# Redesigning a minibinder for the molybdopterin synthase sulfur carrier subunit

The target was the molybdopterin synthase sulfur carrier subunit from Exophiala.

Target sequence: MASSSDVANATTAASAAAGGTCTLLLFAAASAYTDAESLTLAAPTTLGAIFRTLDARFPGFLPKILASAAVTLNLEYVDVVFPEMGEAEGESENEERWERWQRDLEGWSVAVQVGDEVGIIPPVSSG

Starting binder: SDEEELRELIEEFLKIADEAQSAPDSDFKEIKKEALRVLIKIYKIAAKLGDKELVDLANQLMFLLMKIRDDPGDFRELMREYKVEFEKELEQ

The two are predicted to dock like this:
């Protein structure tokens, strides 16, 4: 069960001590949007924290790229649900909204350890 | 050369596609992971060579393999379909 308590226990305490990284592999539109084929991110962390980091660093990444993408962890499919990005609830970046998503959305609490690879594979836009 | 490496990777993908047809369902996740690993390498070399058609082919299969989730039958069907497409790439 990918609960926020399991993820918080695995990532929050360990990341202060571990100080490592994971690799994010970006394909197709994800690579184009970020102008990168890969990124190095802090680990341990969670998929949800990674999604938040991507959206903050590359505005619009969540609705424009992640919402239609498949997500892998170490080359295995991860069942992840993405929110519809409505404009309801707060006018600024809302910490409580991201915390709710982190807690409630399937896949967001999945732990990402030092040395893990996360893949972002959006569909090909046929032309 | 990159072209020779690409040919070898495509041949490896074709072997994996054949293995997908005969392997037991219990091996499906491992064979899928092997396919994904090879497809990522094909994608990267195709991008380096500027072969956009092959880049799109590899990415589309990677995406579709994830969309079928944990269904061995759908996996075999996709691998069978894309075997034909990748065989065409060897004829170049």
């Amino acid at each position: 069960m990918a609960s926020s308590s399991d993820v918080a226990n695995a990532t929050t305490a360990a990341s202060a001590a571990a100080g490592g990284t994971c690799t994010l592999l970006l394909f197709a539109a994800a690579s184009a949007y970020t102008d990168a084929e890969s990124l190095t991110l802090a680990a341990p962390t969670t998929l949800g924290a990674i999604f938040r980091t991507l959206d903050a660093r590359f505005p619009g990444f969540l609705p424009k790229i992640l919402a239609s993408a498949a997500v892998t962890l170490n080359l295995e499919y991860v069942d992840v649900v993405f929110p519809e990005m409505g404009e309801a609830e707060g006018e600024s970046e809302n910490e409580e909204r991201w915390e709710r998503w982190q807690r409630d959305l399937e896949g967001w609490s999945v732990a990402v350890q030092v040395g893990d690879e996360v893949g972002i594979i959006p569909p090909v836009s046929s032309g | 050369s990159d072209e020779e490496e690409l040919r070898e990777l495509i041949e490896e993908f074709l072997k994996i596609a054949d293995e997908a047809q005969s392997a037991p369902d219990s091996d499906f996740k491992e064979i899928k992971k092997e396919a994904l690993r090879v497809l990522i390498k094909i994608y990267k070399i195709a991008a380096k060579l500027g072969d956009k058609e092959l880049v799109d082919l590899a990415n589309q299969l990677m995406f579709l393999l994830m969309k079928i989730r944990d269904d061995p039958g759908d996996f075999r069907e996709l691998m069978r379909e894309y075997k034909v497409e990748f065989e065409k790439e060897l004829e170049q």

All structures and outcomes described here were predicted by computation, and none was measured in an experiment.

## Round 1: Q60K+R69D

The first pair of replacements, Q60K+R69D, was computed to be strongly unfavorable against the starting design, which remained the template. On binder helix 3, Q60 had hydrogen-bonded to the backbone of target V124, whereas lysine only rested against that residue. In the following loop, R69 had hydrogen-bonded to target Y77, and the shorter aspartate lost touch with it. Either loss could have contributed.

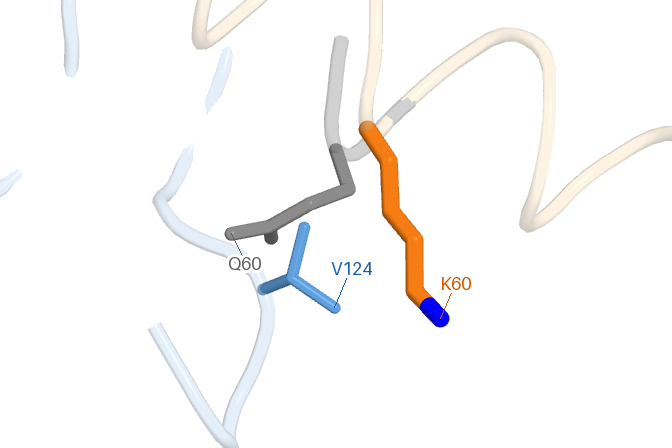
Q60K near target V124, with the old side chain in gray, the new one in orange and target residues in blue. The close-ups each come from a single predicted structure, whose polar contacts are dashed; the text follows the consensus of the predictions, so the two can differ.

## Round 2: K44Q+E91A

K44Q+E91A was computed to be favorable and became the template. On binder helix 2, Q44 grazed target L25, and nearby binder I40 settled against the same leucine. Position 91, on helix 4, made no lasting contact before or after. Removing a charge beside a hydrophobic patch may have helped, but neither replacement was tried alone.

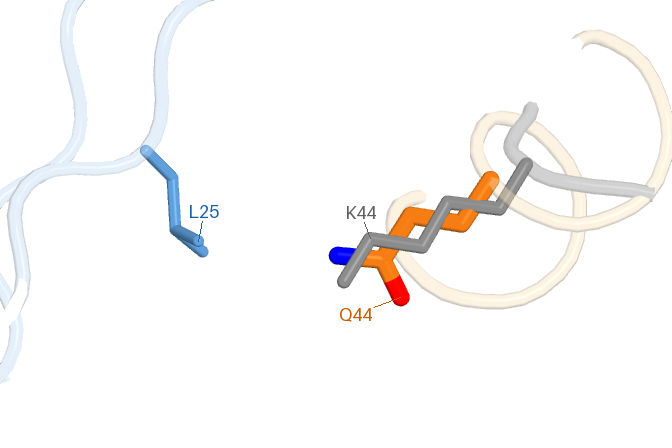
K44Q beside target L25.

## Round 3: K33R+F63W

Together, K33R+F63W were computed to be favorable, and both were carried forward. On helix 2, arginine kept lysine's salt bridge to target E76 and added a hydrogen bond to the backbone of target N74. On helix 3, tryptophan covered target I121, P122 and P123 as phenylalanine had, leaving A70 but bonding to the backbone of S68. Unlike phenylalanine, tryptophan has a ring NH to donate.

Binder L36 also gained contact with target T72 and Y77, and binder K32 with Y77.

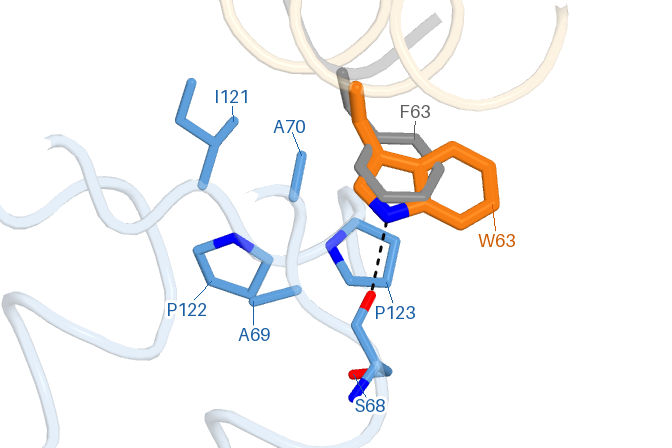
F63W among target S68, A69, A70 and I121 to P123.

## Round 4: R33K

Restoring lysine with R33K was computed to be strongly unfavorable. The salt bridge to target E76 survived, but the bond to N74 disappeared, as did the new contacts of binder K32 and L36. Positive charge was evidently not enough, even with W63 present. Arginine's extra hydrogen bond may have held helix 2 in position, and R33 stayed.

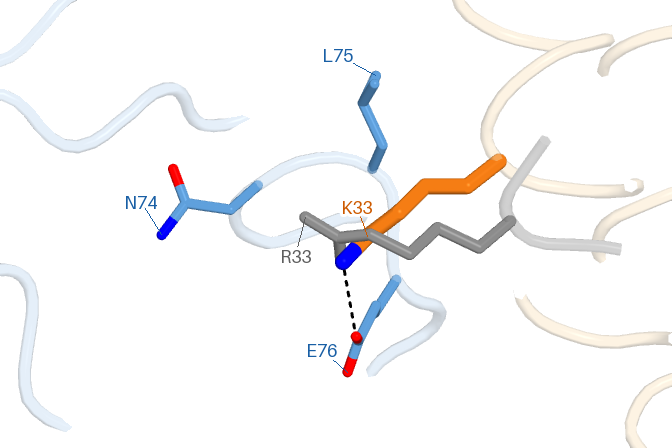
R33K next to target N74, L75 and E76.

## Round 5: R37M

R37M, a turn further along helix 2, was computed to be highly unfavorable and was dropped. Methionine lay against target L75 just as arginine had, so the local contact did not explain the result. Binder K32 and L36 both lost target Y77, however, which suggested that the helix had shifted.

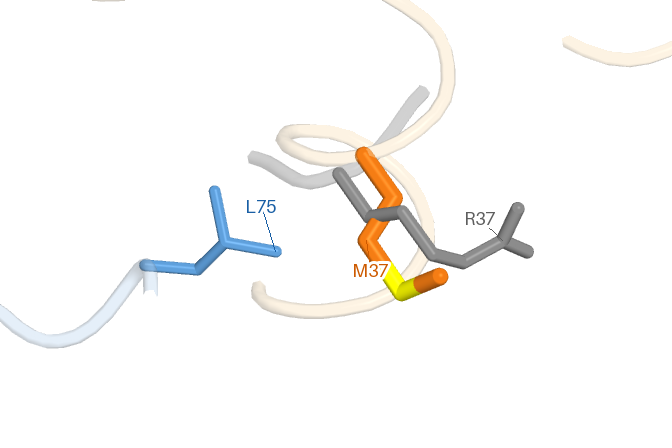
R37M alongside target L75.

## Round 6: N59D

On helix 3, N59D was computed to be strongly unfavorable, leaving the template unchanged. Asparagine had hydrogen-bonded to the backbone of target P122. Aspartate kept the contact with target V124 but had no side-chain hydrogen to donate, and probably placed a negative charge near a carbonyl oxygen. Farther off, binder R33 lost its bond to target N74.

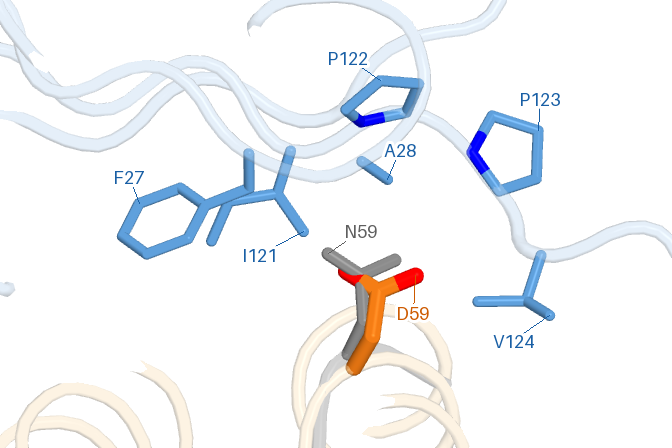
N59D with target F27, A28 and I121 to V124.

## Round 7: R33I+M66L

The combination R33I+M66L was computed to be unfavorable by a wide margin and was discarded. Isoleucine still touched target L75 but could form neither the bond to N74 nor the salt bridge to E76. On helix 3, leucine met target T72 and I121, where methionine had met A70 and Y77. The lost polar contacts were a plausible cause, though leucine's share could not be separated.

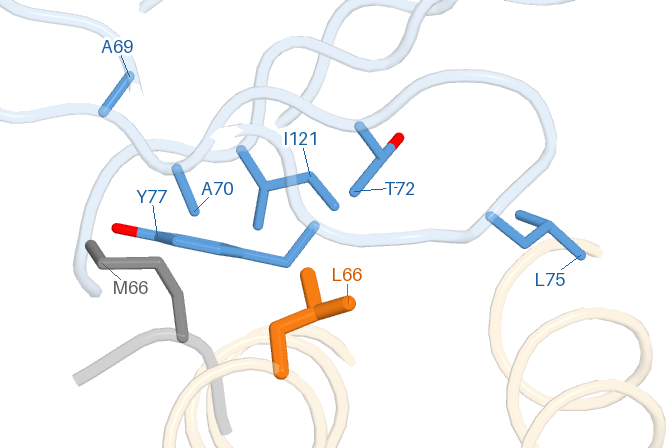
M66L amid target A70, T72, Y77 and I121.

## Round 8: L36M

L36M was computed to be strongly unfavorable, so leucine stayed. From helix 2, it had nestled among target T72, L75 and Y77, while methionine only brushed I121. Neighboring binder K32 lost target Y77, and R33 lost its backbone bond. The site seemed to need leucine's branched shape as well as its hydrophobicity.

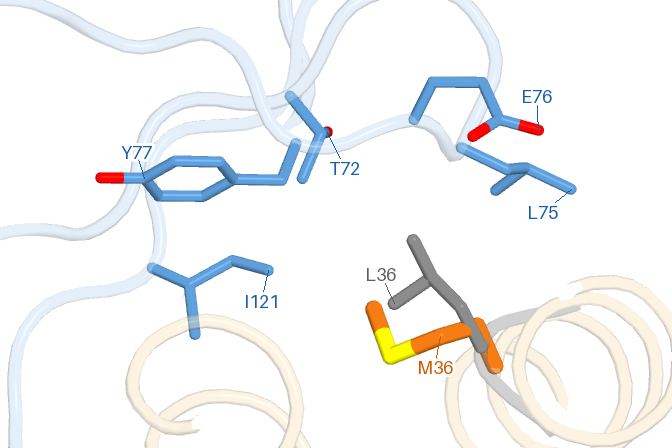
L36M with target T72, L75, Y77 and I121.

## Round 9: D56N+R69K

D56N+R69K was computed to be roughly neutral and was not adopted. On helix 3, asparagine leaned on target V124 as aspartate had. Binder R69, which in this template formed a salt bridge with target D79, gave way to a lysine that scarcely reached it. Neither that bridge nor the charge at position 56 appeared essential.

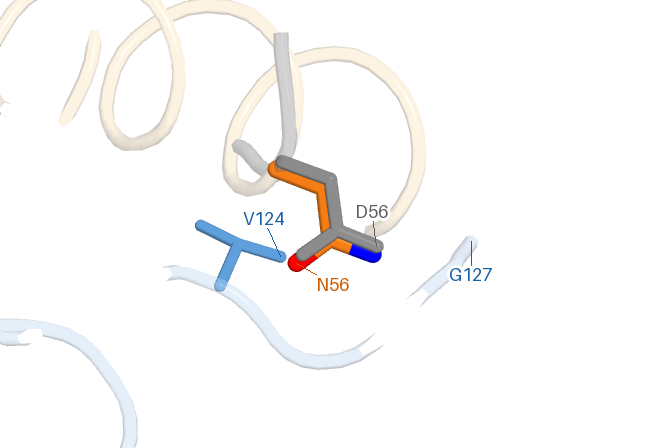
D56N near target V124 and G127.

## Round 10: Y43F+W63F

Introducing phenylalanines through Y43F+W63F was computed to be highly unfavorable, and the template stood. Binder Y43, on helix 2, had touched target F27 and hydrogen-bonded to the backbone of A28, much as W63 bonded to target S68. Phenylalanine could supply neither bond. The variant could not be placed reliably on the target, so its contacts and each replacement's role remained uncertain.

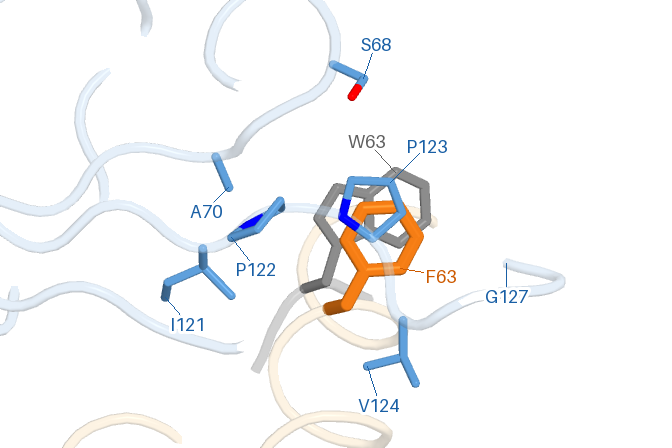
W63F with target S68, A70 and I121 to V124.

## Round 11: L36E+M66L

L36E+M66L was computed to be strongly unfavorable and was set aside. Glutamate made only glancing contact with target L75, and L66 traded target A70 and Y77 for I121. A carboxylate probably suited the largely nonpolar site of binder L36 poorly, although M66L may also have contributed.

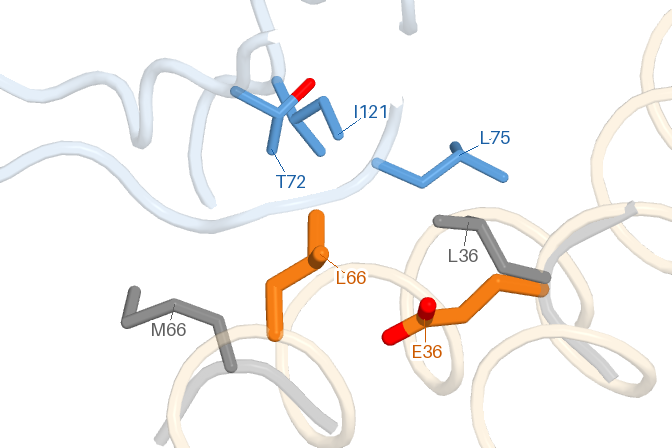
L36E+M66L near target T72, L75 and I121, with the old binder laid onto the new pose.

## Round 12: M66G

Removing the side chain with M66G was computed to be favorable, and this design became the template. Glycine only skimmed target A70 and Y77, but binder W63 now reached target A69, and binder K67 hydrogen-bonded to that alanine's backbone. Glycine usually destabilizes a helix, yet here the reduced bulk may have let helix 3 sit closer to the target loop.

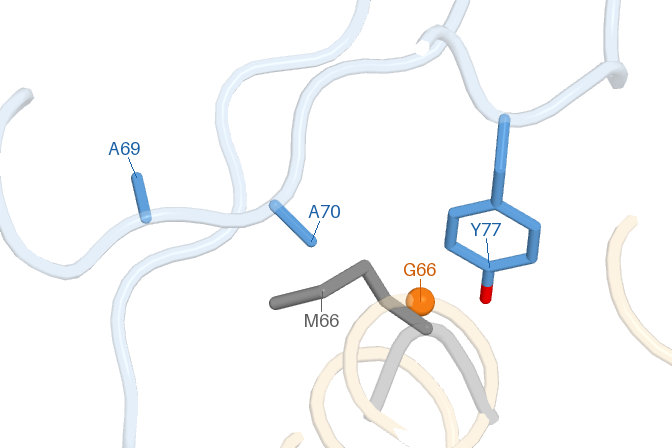
M66G facing target A69, A70 and Y77.

## Round 13: K32L+M62I

K32L+M62I was computed to be unfavorable and was not kept. On helix 2, leucine preserved lysine's contact with target Y77. On helix 3, isoleucine retained target I121 but lost F27, which the longer methionine had reached. The binder's recent contacts with target A69 vanished too. A poorer fit at position 62 was one possible reason, though it was not tested alone.

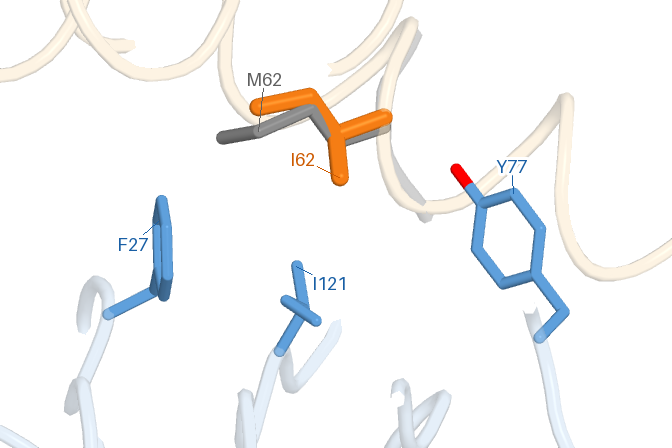
M62I among target F27, Y77 and I121.

## Round 14: R33Q+Q60R

The effect of R33Q+Q60R was computed to be about neutral, so the template remained. Glutamine gave up the salt bridge but hydrogen-bonded to the backbone of target L75, while binder K29 lay against target E76. Position 60 had only slight contact with target V124 either way. Alongside the lysine and isoleucine variants, this suggested that a backbone bond from position 33 mattered more than charge.

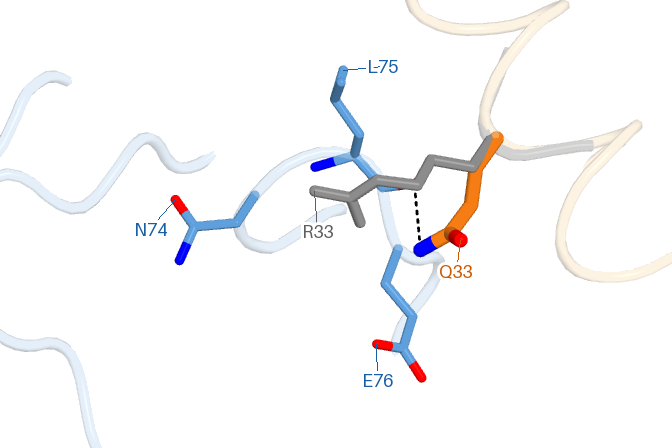
R33Q beside target N74, L75 and E76.

## Round 15: N59A+L65M

N59A+L65M, both on helix 3, was computed to be essentially neutral and was not carried forward. Alanine lost the bond to target P122 and lightly touched A28, I121 and V124, while methionine took over leucine's contact with target Y77. The bond thus looked dispensable, pointing to charge as the likelier problem with N59D.

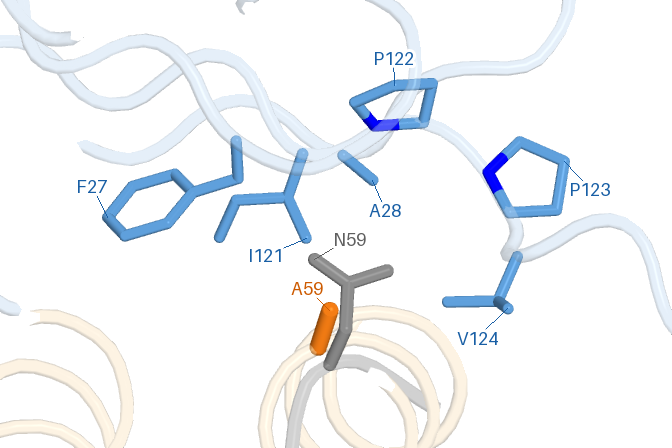
N59A with target F27, A28 and I121 to V124.

## Round 16: E34D

Shortening an acidic side chain with E34D was computed to make little difference, and the template was retained. Neither residue engaged the target steadily from this spot on helix 2. Binder Q60 regained a hydrogen bond to the backbone of target V124, without evident benefit.

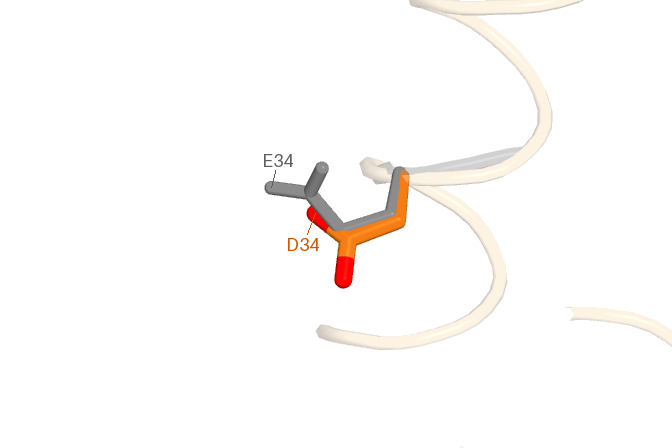
E34D, with no target residue close enough to be drawn.

## The design with K33R+K44Q+F63W+M66G+E91A

The template from round 12 was the best overall. Its accumulated replacements were computed to be strongly favorable against the start, and its interface was predicted with confidence.

Final binder: SDEEELRELIEEFLKIADEAQSAPDSDFKEIKREALRVLIKIYQIAAKLGDKELVDLANQLMWLLGKIRDDPGDFRELMREYKVEFEKELAQ

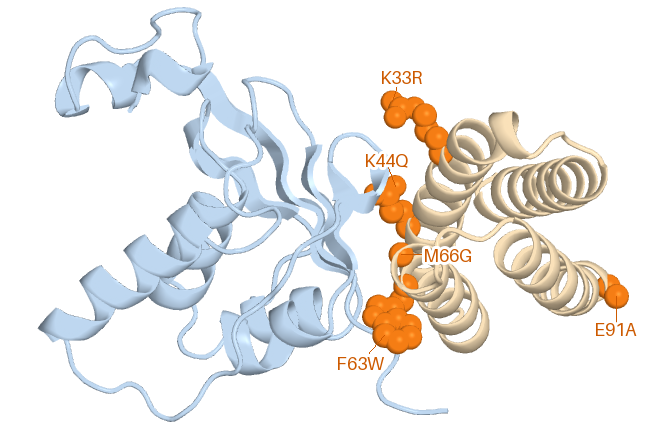
The whole final complex, with the target in pale blue, the binder in pale orange and side chains that differ from the start as orange spheres.

## What this target wants from a binder

The predictions favored a closely fitted hydrophobic center, with binder L36 against target T72, L75 and Y77, binder I40 against L25 and F27, and binder M62 against F27 and I121. Around it, they favored hydrogen bonds to the target's backbone, from binder R33 to N74, Y43 to A28, W63 to S68 and K67 to A69, although the contributions of the last three were never isolated. Glutamine was tolerated at position 33 alongside Q60R. Arginine was preferred to methionine at position 37, and glycine to methionine at 66.

On the binder, the predictions argued against lysine at 33, methionine at 36 and aspartate at 59, where neutral asparagine or alanine was acceptable. Paired replacements also cast doubt on a charge at 36, isoleucine at 33 or 62, leucine at 66, Q60K+R69D, and removing the hydrogen-bond donors at 43 and 63 together.